# Designing an antibody against a CobW C-terminal domain-containing protein

The surface this antibody covers combines a proline-rich loop, largely hydrophobic strands, and helices that mix nonpolar side chains with positive charges. It belongs to a CobW C-terminal domain-containing protein from Cyanobacteriota. Every structure and binding outcome here is computed, and none has been measured.

Target sequence: MTGEYNTLLPTQQNEKAQIWIIGTREQVVHLINECYVKRLASDRAKFTPIVPAPFATGKVMTVLMR

Starting antibody Fv: VH: QVQLVQSGAEVKKPGSSVKVSCKASGGTSPNNVISWVRQAPGQGLEWMGWILPALGITNYAQKFQGRVIITADESSNTAYMELNSLKSEDTAVYYCAKIVQYFDEDDEDDLSLFLDIWGQGTMVTVSS VL: DIVLTQTPLSLPVSLGDQASISCRSSQSLLDSNGYSYLHWYLQKPGQSPKLLIYKVSNRASGVPDRFSGSGSGTDFTLKISRVEAEDLGVYFCSQIDETYITTFGAGTKLELK

Folding the sequences together gives this model.
Amino acid sequence: MTGEYNTLLPTQQNEKAQIWIIGTREQVVHLINECYVKRLASDRAKFTPIVPAPFATGKVMTVLMR
Amino acid sequence: QVQLVQSGAEVKKPGSSVKVSCKASGGTSPNNVISWVRQAPGQGLEWMGWILPALGITNYAQKFQGRVIITADESSNTAYMELNSLKSEDTAVYYCAKIVQYFDEDDEDDLSLFLDIWGQGTMVTVSS
Amino acid sequence: DIVLTQTPLSLPVSLGDQASISCRSSQSLLDSNGYSYLHWYLQKPGQSPKLLIYKVSNRASGVPDRFSGSGSGTDFTLKISRVEAEDLGVYFCSQIDETYITTFGAGTKLELK
Repeated sequence: MTGEYNTLLPTQQNEKAQIWIIGTREQVVHLINECYVKRLASDRAKFTPIVPAPFATGKVMTVLMR
Repeated sequence: QVQLVQSGAEVKKPGSSVKVSCKASGGTSPNNVISWVRQAPGQGLEWMGWILPALGITNYAQKFQGRVIITADESSNTAYMELNSLKSEDTAVYYCAKIVQYFDEDDEDDLSLFLDIWGQGTMVTVSS
Repeated sequence: DIVLTQTPLSLPVSLGDQASISCRSSQSLLDSNGYSYLHWYLQKPGQSPKLLIYKVSNRASGVPDRFSGSGSGTDFTLKISRVEAEDLGVYFCSQIDETYITTFGAGTKLELK
């Protein structure tokens, strides 16, 4: 078992583009809202839940699939 | 609506393993964190771990670290919890539950997190 | 290491009574914005837990207004203004933090005298 980190990327071929937001929780929340306001996302629920970033201790992350 | 349907009850011997499935229907699995919680007979609820299926990211309760493996198959909208080296004290009902993340329309920084949708539970009995 | 302590563990009532259940956290649940992420669940016999109250005082969809939650920081209360038969079961308080680590109280069994 790879502990907390199984896979950081979905399988690739014919996959949607991914927008990754990594930072402090405040930065990530702010950028989710910015993407929504600027219409990069039609709904804020299209982002994954904010989770700890496994490769960046102390940071959090979310992903939007486009 | 979103439903979580779990696999059927299991009877296991000490030292063996069990793998419980949790299939989501009526919703999107990439935007869900699935949490696993168990309840021994007559006891309270005990959190075991969670998975974000879209990214394969997991987190396990320290008590279960090294014995639990939580996985997901996005193509079937199914999460799995495998518990190894079973003991009699692992006899319990095992639940999966969906974590809801909610953004307040009036306060962009206000996120609500709670377990909203629960599976029906899977009884696992460990007996010699 | 958050511990949620519920009192009482058993609460015998008559139908129509008021009921009050306490949940105390070993650490403040207050976030930087002044919110406490404490939730209440009801588990009826043979059923999964169901969300009753989220974020201290917000009723989940379909929950009657005879249920109310209050509190902040470390001390939280669930009240039922007039107990009905469908309200019997075990009530759990719970918290989930920003890393989705989840803690539950031991439960309070609401039962008929």

Numbering is sequential along each chain. Initially, heavy CDR-H1 and CDR-H2 and light CDR-L3 gather around the target loop running from T48 to P54, while heavy CDR-H3 extends to the helices. Each round edits the best design so far, called the parent sequence, and edits carry forward only when they rank better.

## Round 1

Q: What does heavy F103→Y + E108→D do in CDR-H3?

A: The pair ranks about the same and is not kept. Tyrosine lies against target I32 and R44 as phenylalanine does. The shorter aspartate loses glutamate's packing and backbone hydrogen bond with target N33, at no evident net cost.

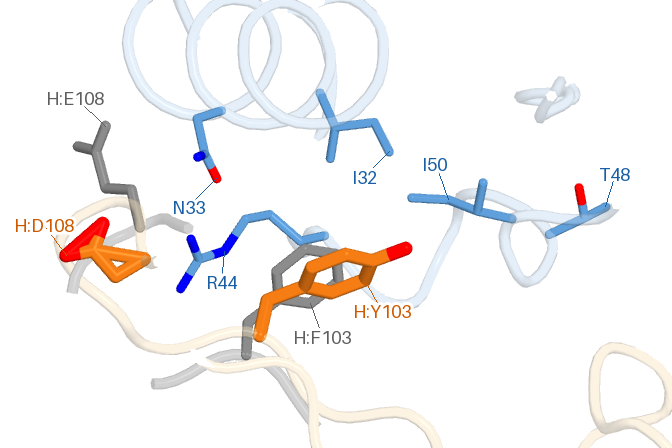
Heavy F103→Y + E108→D, with old side chains in gray, new ones in orange, and target residues including I32, N33 and R44 in blue. Dashes in these pictures mark polar contacts in a single prediction; the text follows the consensus of the predictions, so the two can differ.

## Round 2

Q: How does heavy L113→R, also in CDR-H3, fare?

A: It is predicted to boost binding and enters the parent sequence. Leucine only grazes target R25, and arginine has no stable partner. Light E98 gains a backbone hydrogen bond to target R25, so the benefit may be indirect.

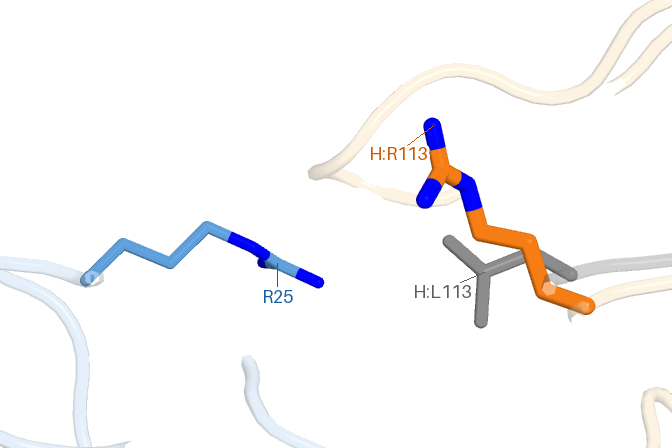
Heavy L113→R beside target R25.

## Round 3

Q: What about heavy N32→L in CDR-H1?

A: It is predicted to be harmless, but earns no place. Neither side chain engages the target steadily, which may explain why polarity matters little here.

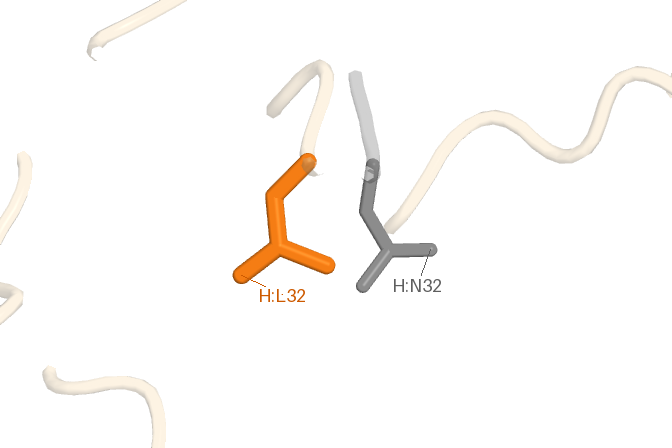
Heavy N32→L, with no target residue near enough to draw.

## Round 4

Q: What follows from heavy L52→G in CDR-H2?

A: Predicted affinity falls, so leucine stays. It rests against target T48 and V51, whereas the glycine variant cannot be placed reliably. Glycine probably removes useful nonpolar surface and loosens the CDR.

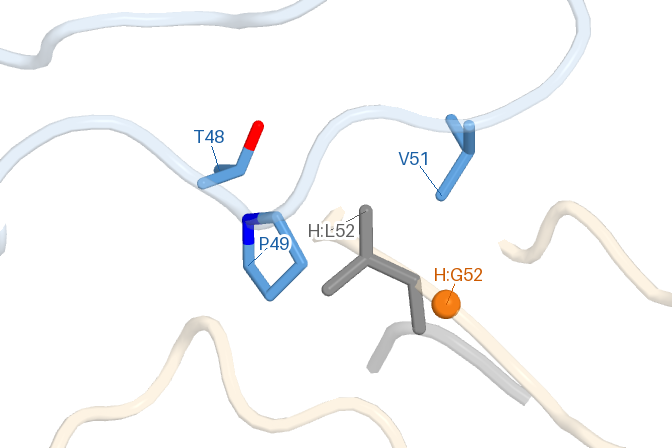
Heavy L52→G near target T48, P49 and V51.

## Round 5

Q: Does heavy T58→A in CDR-H2 change the ranking?

A: Hardly, and threonine remains. A faint contact with target T2 and G3 becomes one with E4, suggesting a peripheral position. Heavy L52 loses its packing with target T48, and light Y100 with target P49, without a clear penalty.

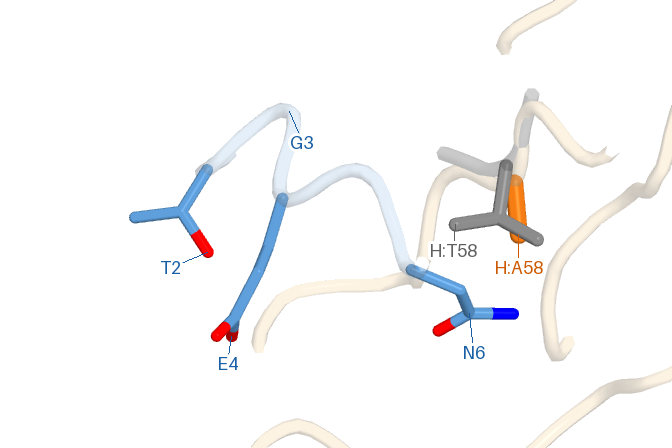
Heavy T58→A near target T2, G3, E4 and N6.

## Round 6

Q: How does heavy A54→G + F103→L, spanning CDR-H2 and CDR-H3, compare?

A: It ranks worse and is dropped. Glycine gives up alanine's glancing contact with target T48 and M65. Leucine holds target I32 but loses R44, while heavy I57 picks up target M61. Both edits shrink a side chain, and either could be responsible.

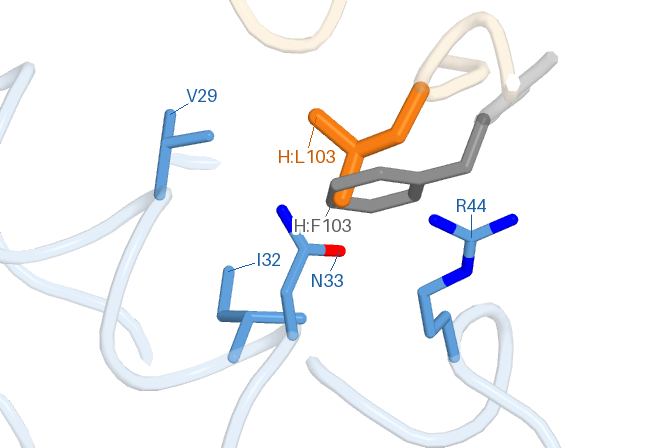
Heavy F103→L among target V29, I32, N33 and R44.

## Round 7

Q: What happens with heavy W50→S in CDR-H2?

A: It is predicted to destabilize the complex, and tryptophan stays. Its broad ring covers target V51 and P52, and with serine no dependable binding arrangement emerges. Aromatic rings pair well with proline, a role that small, polar serine probably cannot fill.

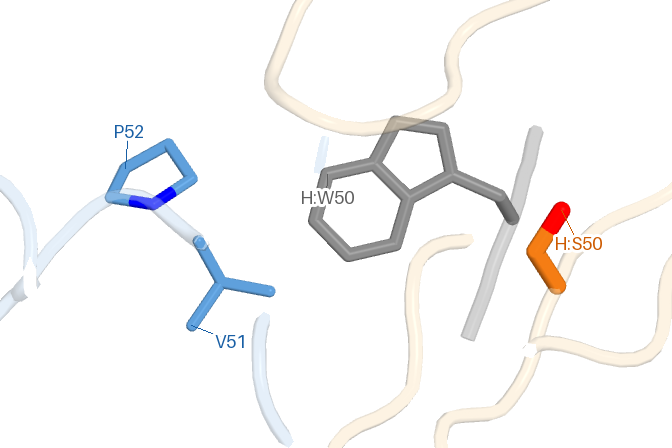
Heavy W50→S beside target V51 and P52.

## Round 8

Q: What does heavy E108→D do alone?

A: Predicted affinity holds level, so glutamate remains. This time aspartate preserves the packing and backbone hydrogen bond with target N33 and adds a salt bridge to target R44. The cost of stripping water from the charges may cancel their attraction.

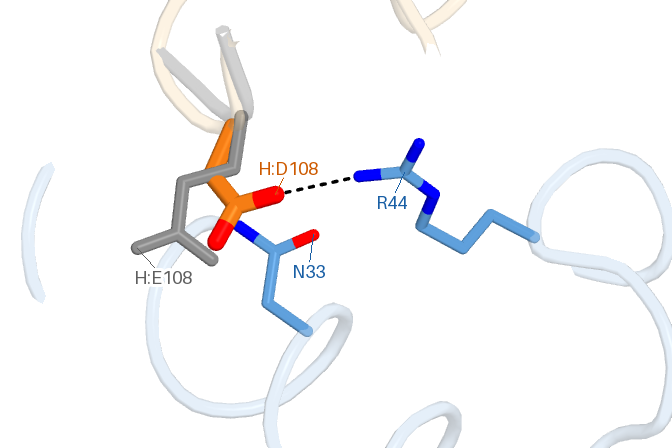
Heavy E108→D with target N33 and R44.

## Round 9

Q: Where does heavy Q101→W + F103→D in CDR-H3 lead?

A: The pair is predicted to diminish binding and is discarded. Glutamine lies against target P49; tryptophan also reaches target I32, F47 and T48 and hydrogen-bonds to the F47 backbone. Aspartate, however, loses phenylalanine's hold on target I32 and only skims R44. The antibody shifts, and heavy Y102 meets target A45. Either the added bulk or a charge near nonpolar surface could outweigh the new contacts.

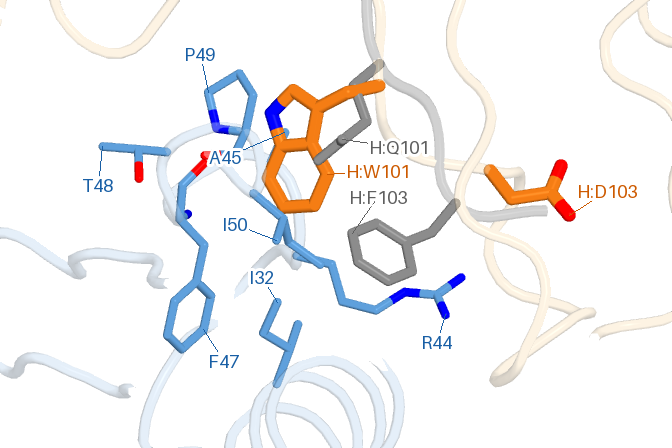
Heavy Q101→W + F103→D near target I32, R44, F47, T48 and P49.

## Round 10

Q: And heavy L52→W + R113→H, in CDR-H2 and CDR-H3?

A: This ranks far worse, leaving the parent sequence unchanged. Leucine's fit against target T48 and V51 gives way to a complex that cannot be modelled with confidence. Tryptophan may be too large, but replacing the arginine could also matter, even though it lacks a steady target partner.

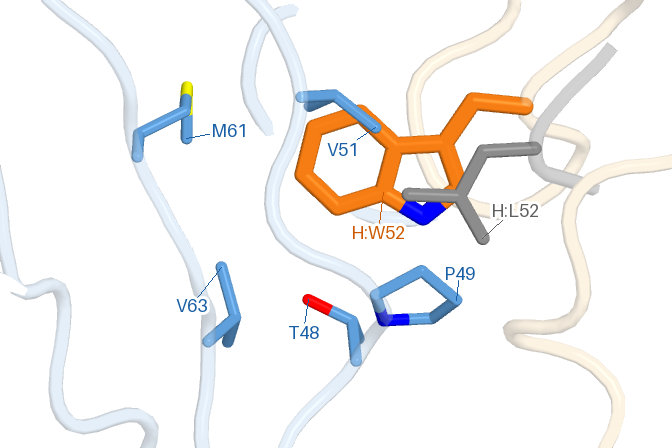
Heavy L52→W near target T48, P49, V51, M61 and V63.

## Round 11

Q: What comes of heavy N31→T + light Y100→L, in CDR-H1 and CDR-L3?

A: Predicted affinity rises, and both edits carry forward. Asparagine brushes target residues A45 through P49, whereas threonine, with its methyl group, settles against T48. Tyrosine packs along target P49, I50 and V51 and hydrogen-bonds to the I50 backbone; leucine merely grazes that stretch.

Elsewhere, heavy L55 meets target W20 and heavy D104 gains a backbone hydrogen bond to target R44, while heavy L52 and L111 release target V51 and I50, respectively. This round alone cannot divide the credit.

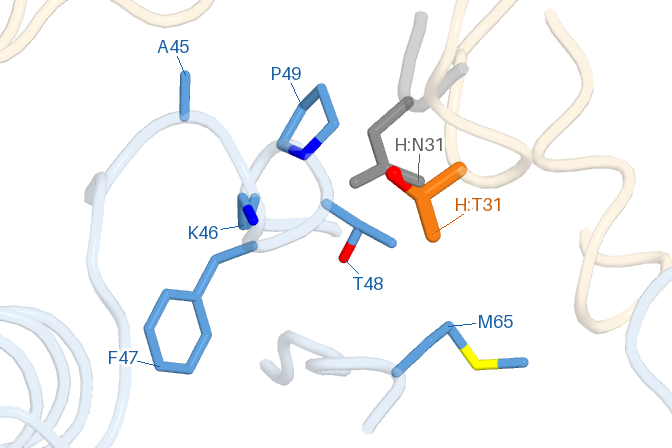
Heavy N31→T near target A45 through P49 and M65.

## Round 12

Q: How does heavy I57→V in CDR-H2 rank?

A: Worse, so isoleucine is retained. Both side chains sit against target P54, and heavy L52 even regains target V51. The contacts do not explain this result.

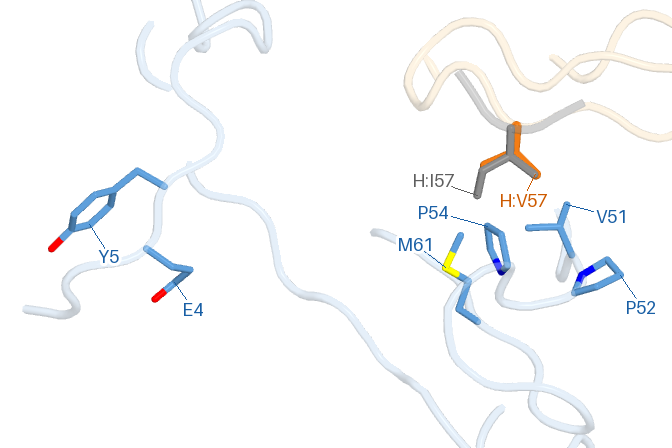
Heavy I57→V near target V51, P52, P54 and M61.

## Round 13

Q: What is the effect of light L100→G?

A: It is predicted to be harmful and is not adopted. Leucine's slight contact with target P49, I50 and V51 disappears and the antibody shifts. Heavy I57 reaches target M61, and heavy R113 hydrogen-bonds to the target I50 backbone. Leucine may fill space or steady CDR-L3 in a way flexible glycine cannot.

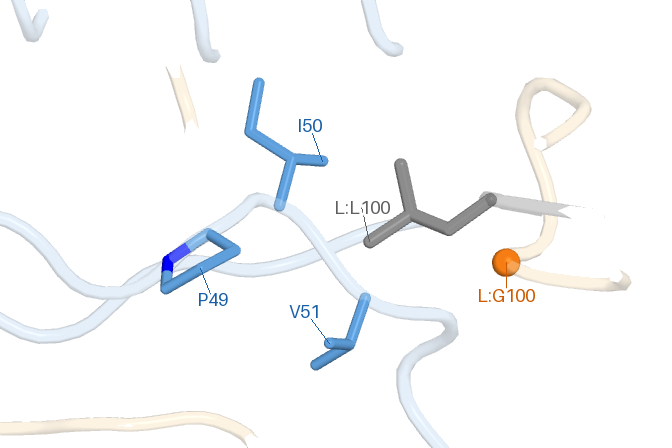
Light L100→G beside target P49, I50 and V51.

## Round 14

Q: And light L100→I?

A: The ranking scarcely moves, and leucine stays. Isoleucine skims target I50 and V51, though no longer P49. The antibody again shifts and heavy R113 again bonds to the target I50 backbone, so glycine's penalty more likely reflects its missing side chain than movement as such.

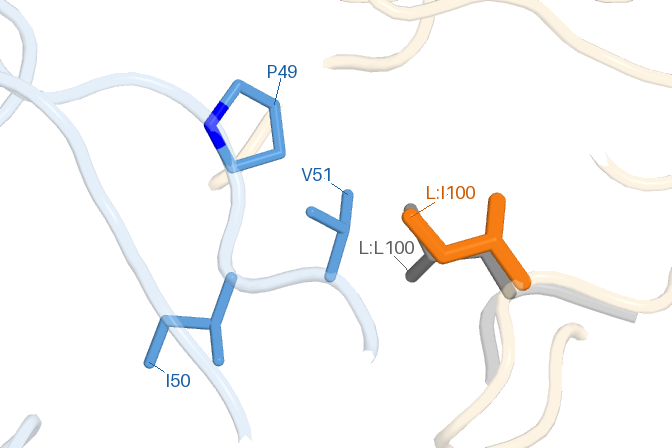
Light L100→I beside target P49, I50 and V51.

## Round 15

Q: What does heavy G56→A + F103→L, in CDR-H2 and CDR-H3, bring?

A: The pair is predicted to be harmless but is not kept. Heavy position 56 has no lasting target contact either way. Here leucine preserves phenylalanine's contacts with target I32 and R44, adding V29 and a backbone hydrogen bond to R44. An aromatic ring seems dispensable in this setting.

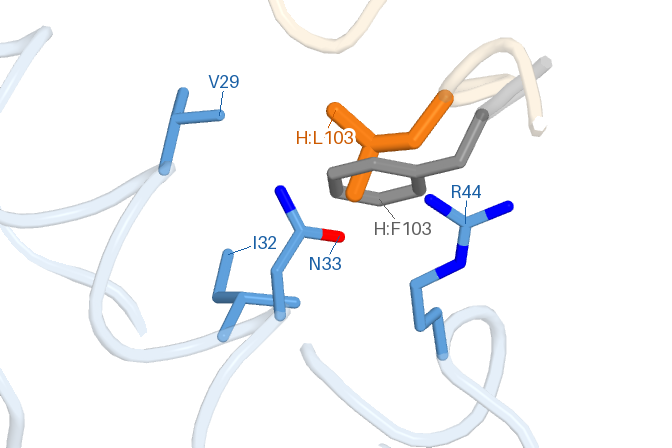
Heavy F103→L with target V29, I32, N33 and R44.

## Round 16

Q: How does heavy I99→L in CDR-H3 turn out?

A: Predicted binding is essentially unchanged, as is the parent sequence. Leucine sits more fully against target P49 than isoleucine does, and heavy L52 recovers target V51, but the extra packing brings no clear advantage.

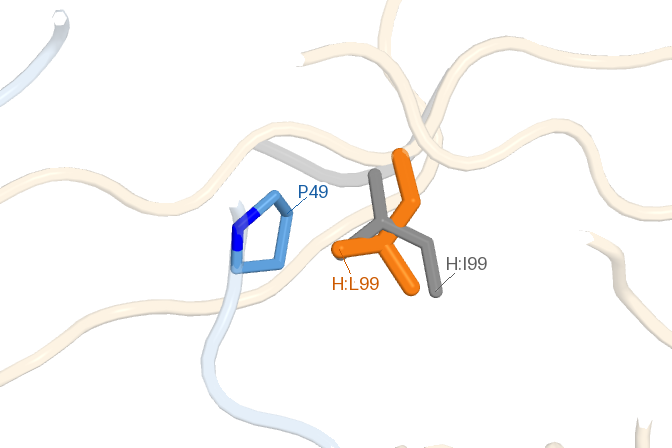
Heavy I99→L next to target P49.

## Round 17

Q: What about heavy A54→I in CDR-H2?

A: It is predicted to stabilize the complex and joins the parent sequence. Alanine has no consistent target contact at this stage, while isoleucine reaches target M65 on a strand. Covering methionine's pliable, nonpolar side chain plausibly supplies the gain.

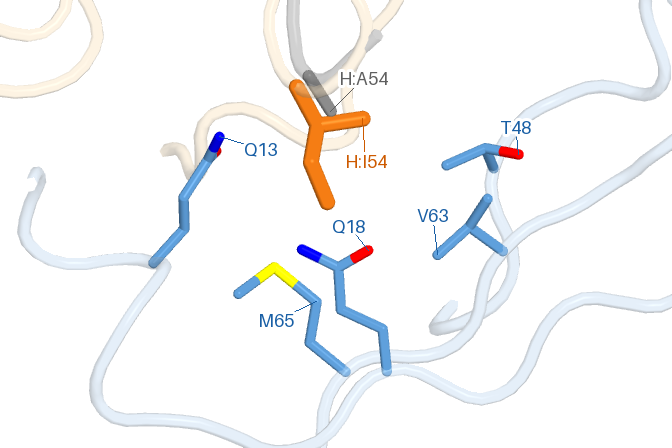
Heavy A54→I near target Q18, T48, V63 and M65.

## Round 18

Q: What happens with light L100→Y, which restores the starting residue?

A: Predicted affinity falls sharply, so leucine stays. Where leucine only brushes target P49, I50 and V51, tyrosine recovers its packing and its hydrogen bond to the I50 backbone, and heavy L111 regains target I50. Yet heavy D104 and E108 lose their backbone hydrogen bonds to target R44 and N33. Tyrosine may secure the target loop at the expense of CDR-H3's fit on the helices. This suggests that leucine contributes to the gain in round 11.

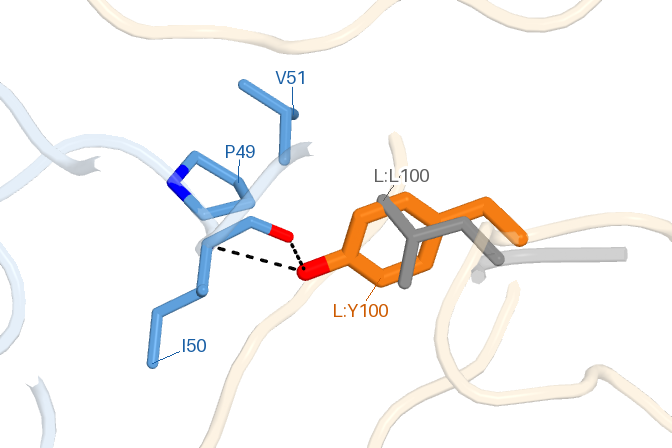
Light L100→Y beside target P49, I50 and V51.

## The resulting design

The best design comes from round 17 and carries heavy N31→T + A54→I + L113→R with light Y100→L. It ranks far better than the start, and its interface is predicted with moderate confidence.

Final sequence: VH: QVQLVQSGAEVKKPGSSVKVSCKASGGTSPTNVISWVRQAPGQGLEWMGWILPILGITNYAQKFQGRVIITADESSNTAYMELNSLKSEDTAVYYCAKIVQYFDEDDEDDLSRFLDIWGQGTMVTVSS VL: DIVLTQTPLSLPVSLGDQASISCRSSQSLLDSNGYSYLHWYLQKPGQSPKLLIYKVSNRASGVPDRFSGSGSGTDFTLKISRVEAEDLGVYFCSQIDETLITTFGAGTKLELK

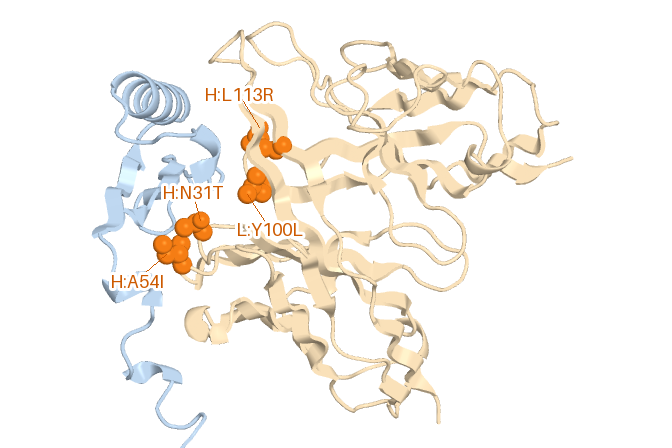
The whole final complex, with the target in pale blue, the antibody in pale orange, and side chains that differ from the start as orange spheres.

## What this target wants

The predictions favor well-fitted nonpolar side chains over the target's loop and strands. Heavy W50 supplies a broad ring for target V51 and P52, heavy L52 a medium-sized side chain for target T48, and heavy I57 suits target P54 better than valine does. Heavy I54 reaches target M65, while heavy L55 covers target W20 and M61. Heavy T31 lies against target T48 and M65, and heavy Q101 hydrogen-bonds to the loop's backbone.

On the helices, the favored models put a hydrophobic residue at heavy 103 against target I32 and R44, keep the backbone hydrogen bonds of heavy D104 and E108, and pair acidic light E98 with target R25. Arginine outranks leucine at heavy 113, perhaps indirectly, since it ends up near the like charge of target R25. At light 100, leucine or isoleucine is preferred.

The predictions argue against glycine at heavy 52, serine at heavy 50, and either glycine or tyrosine at light 100. Tryptophan at heavy 52 or 101, glycine at heavy 54 and aspartate at heavy 103 are also suspect, though each appears only in a paired edit. A new local contact is worth judging by what happens across the rest of the modelled interface.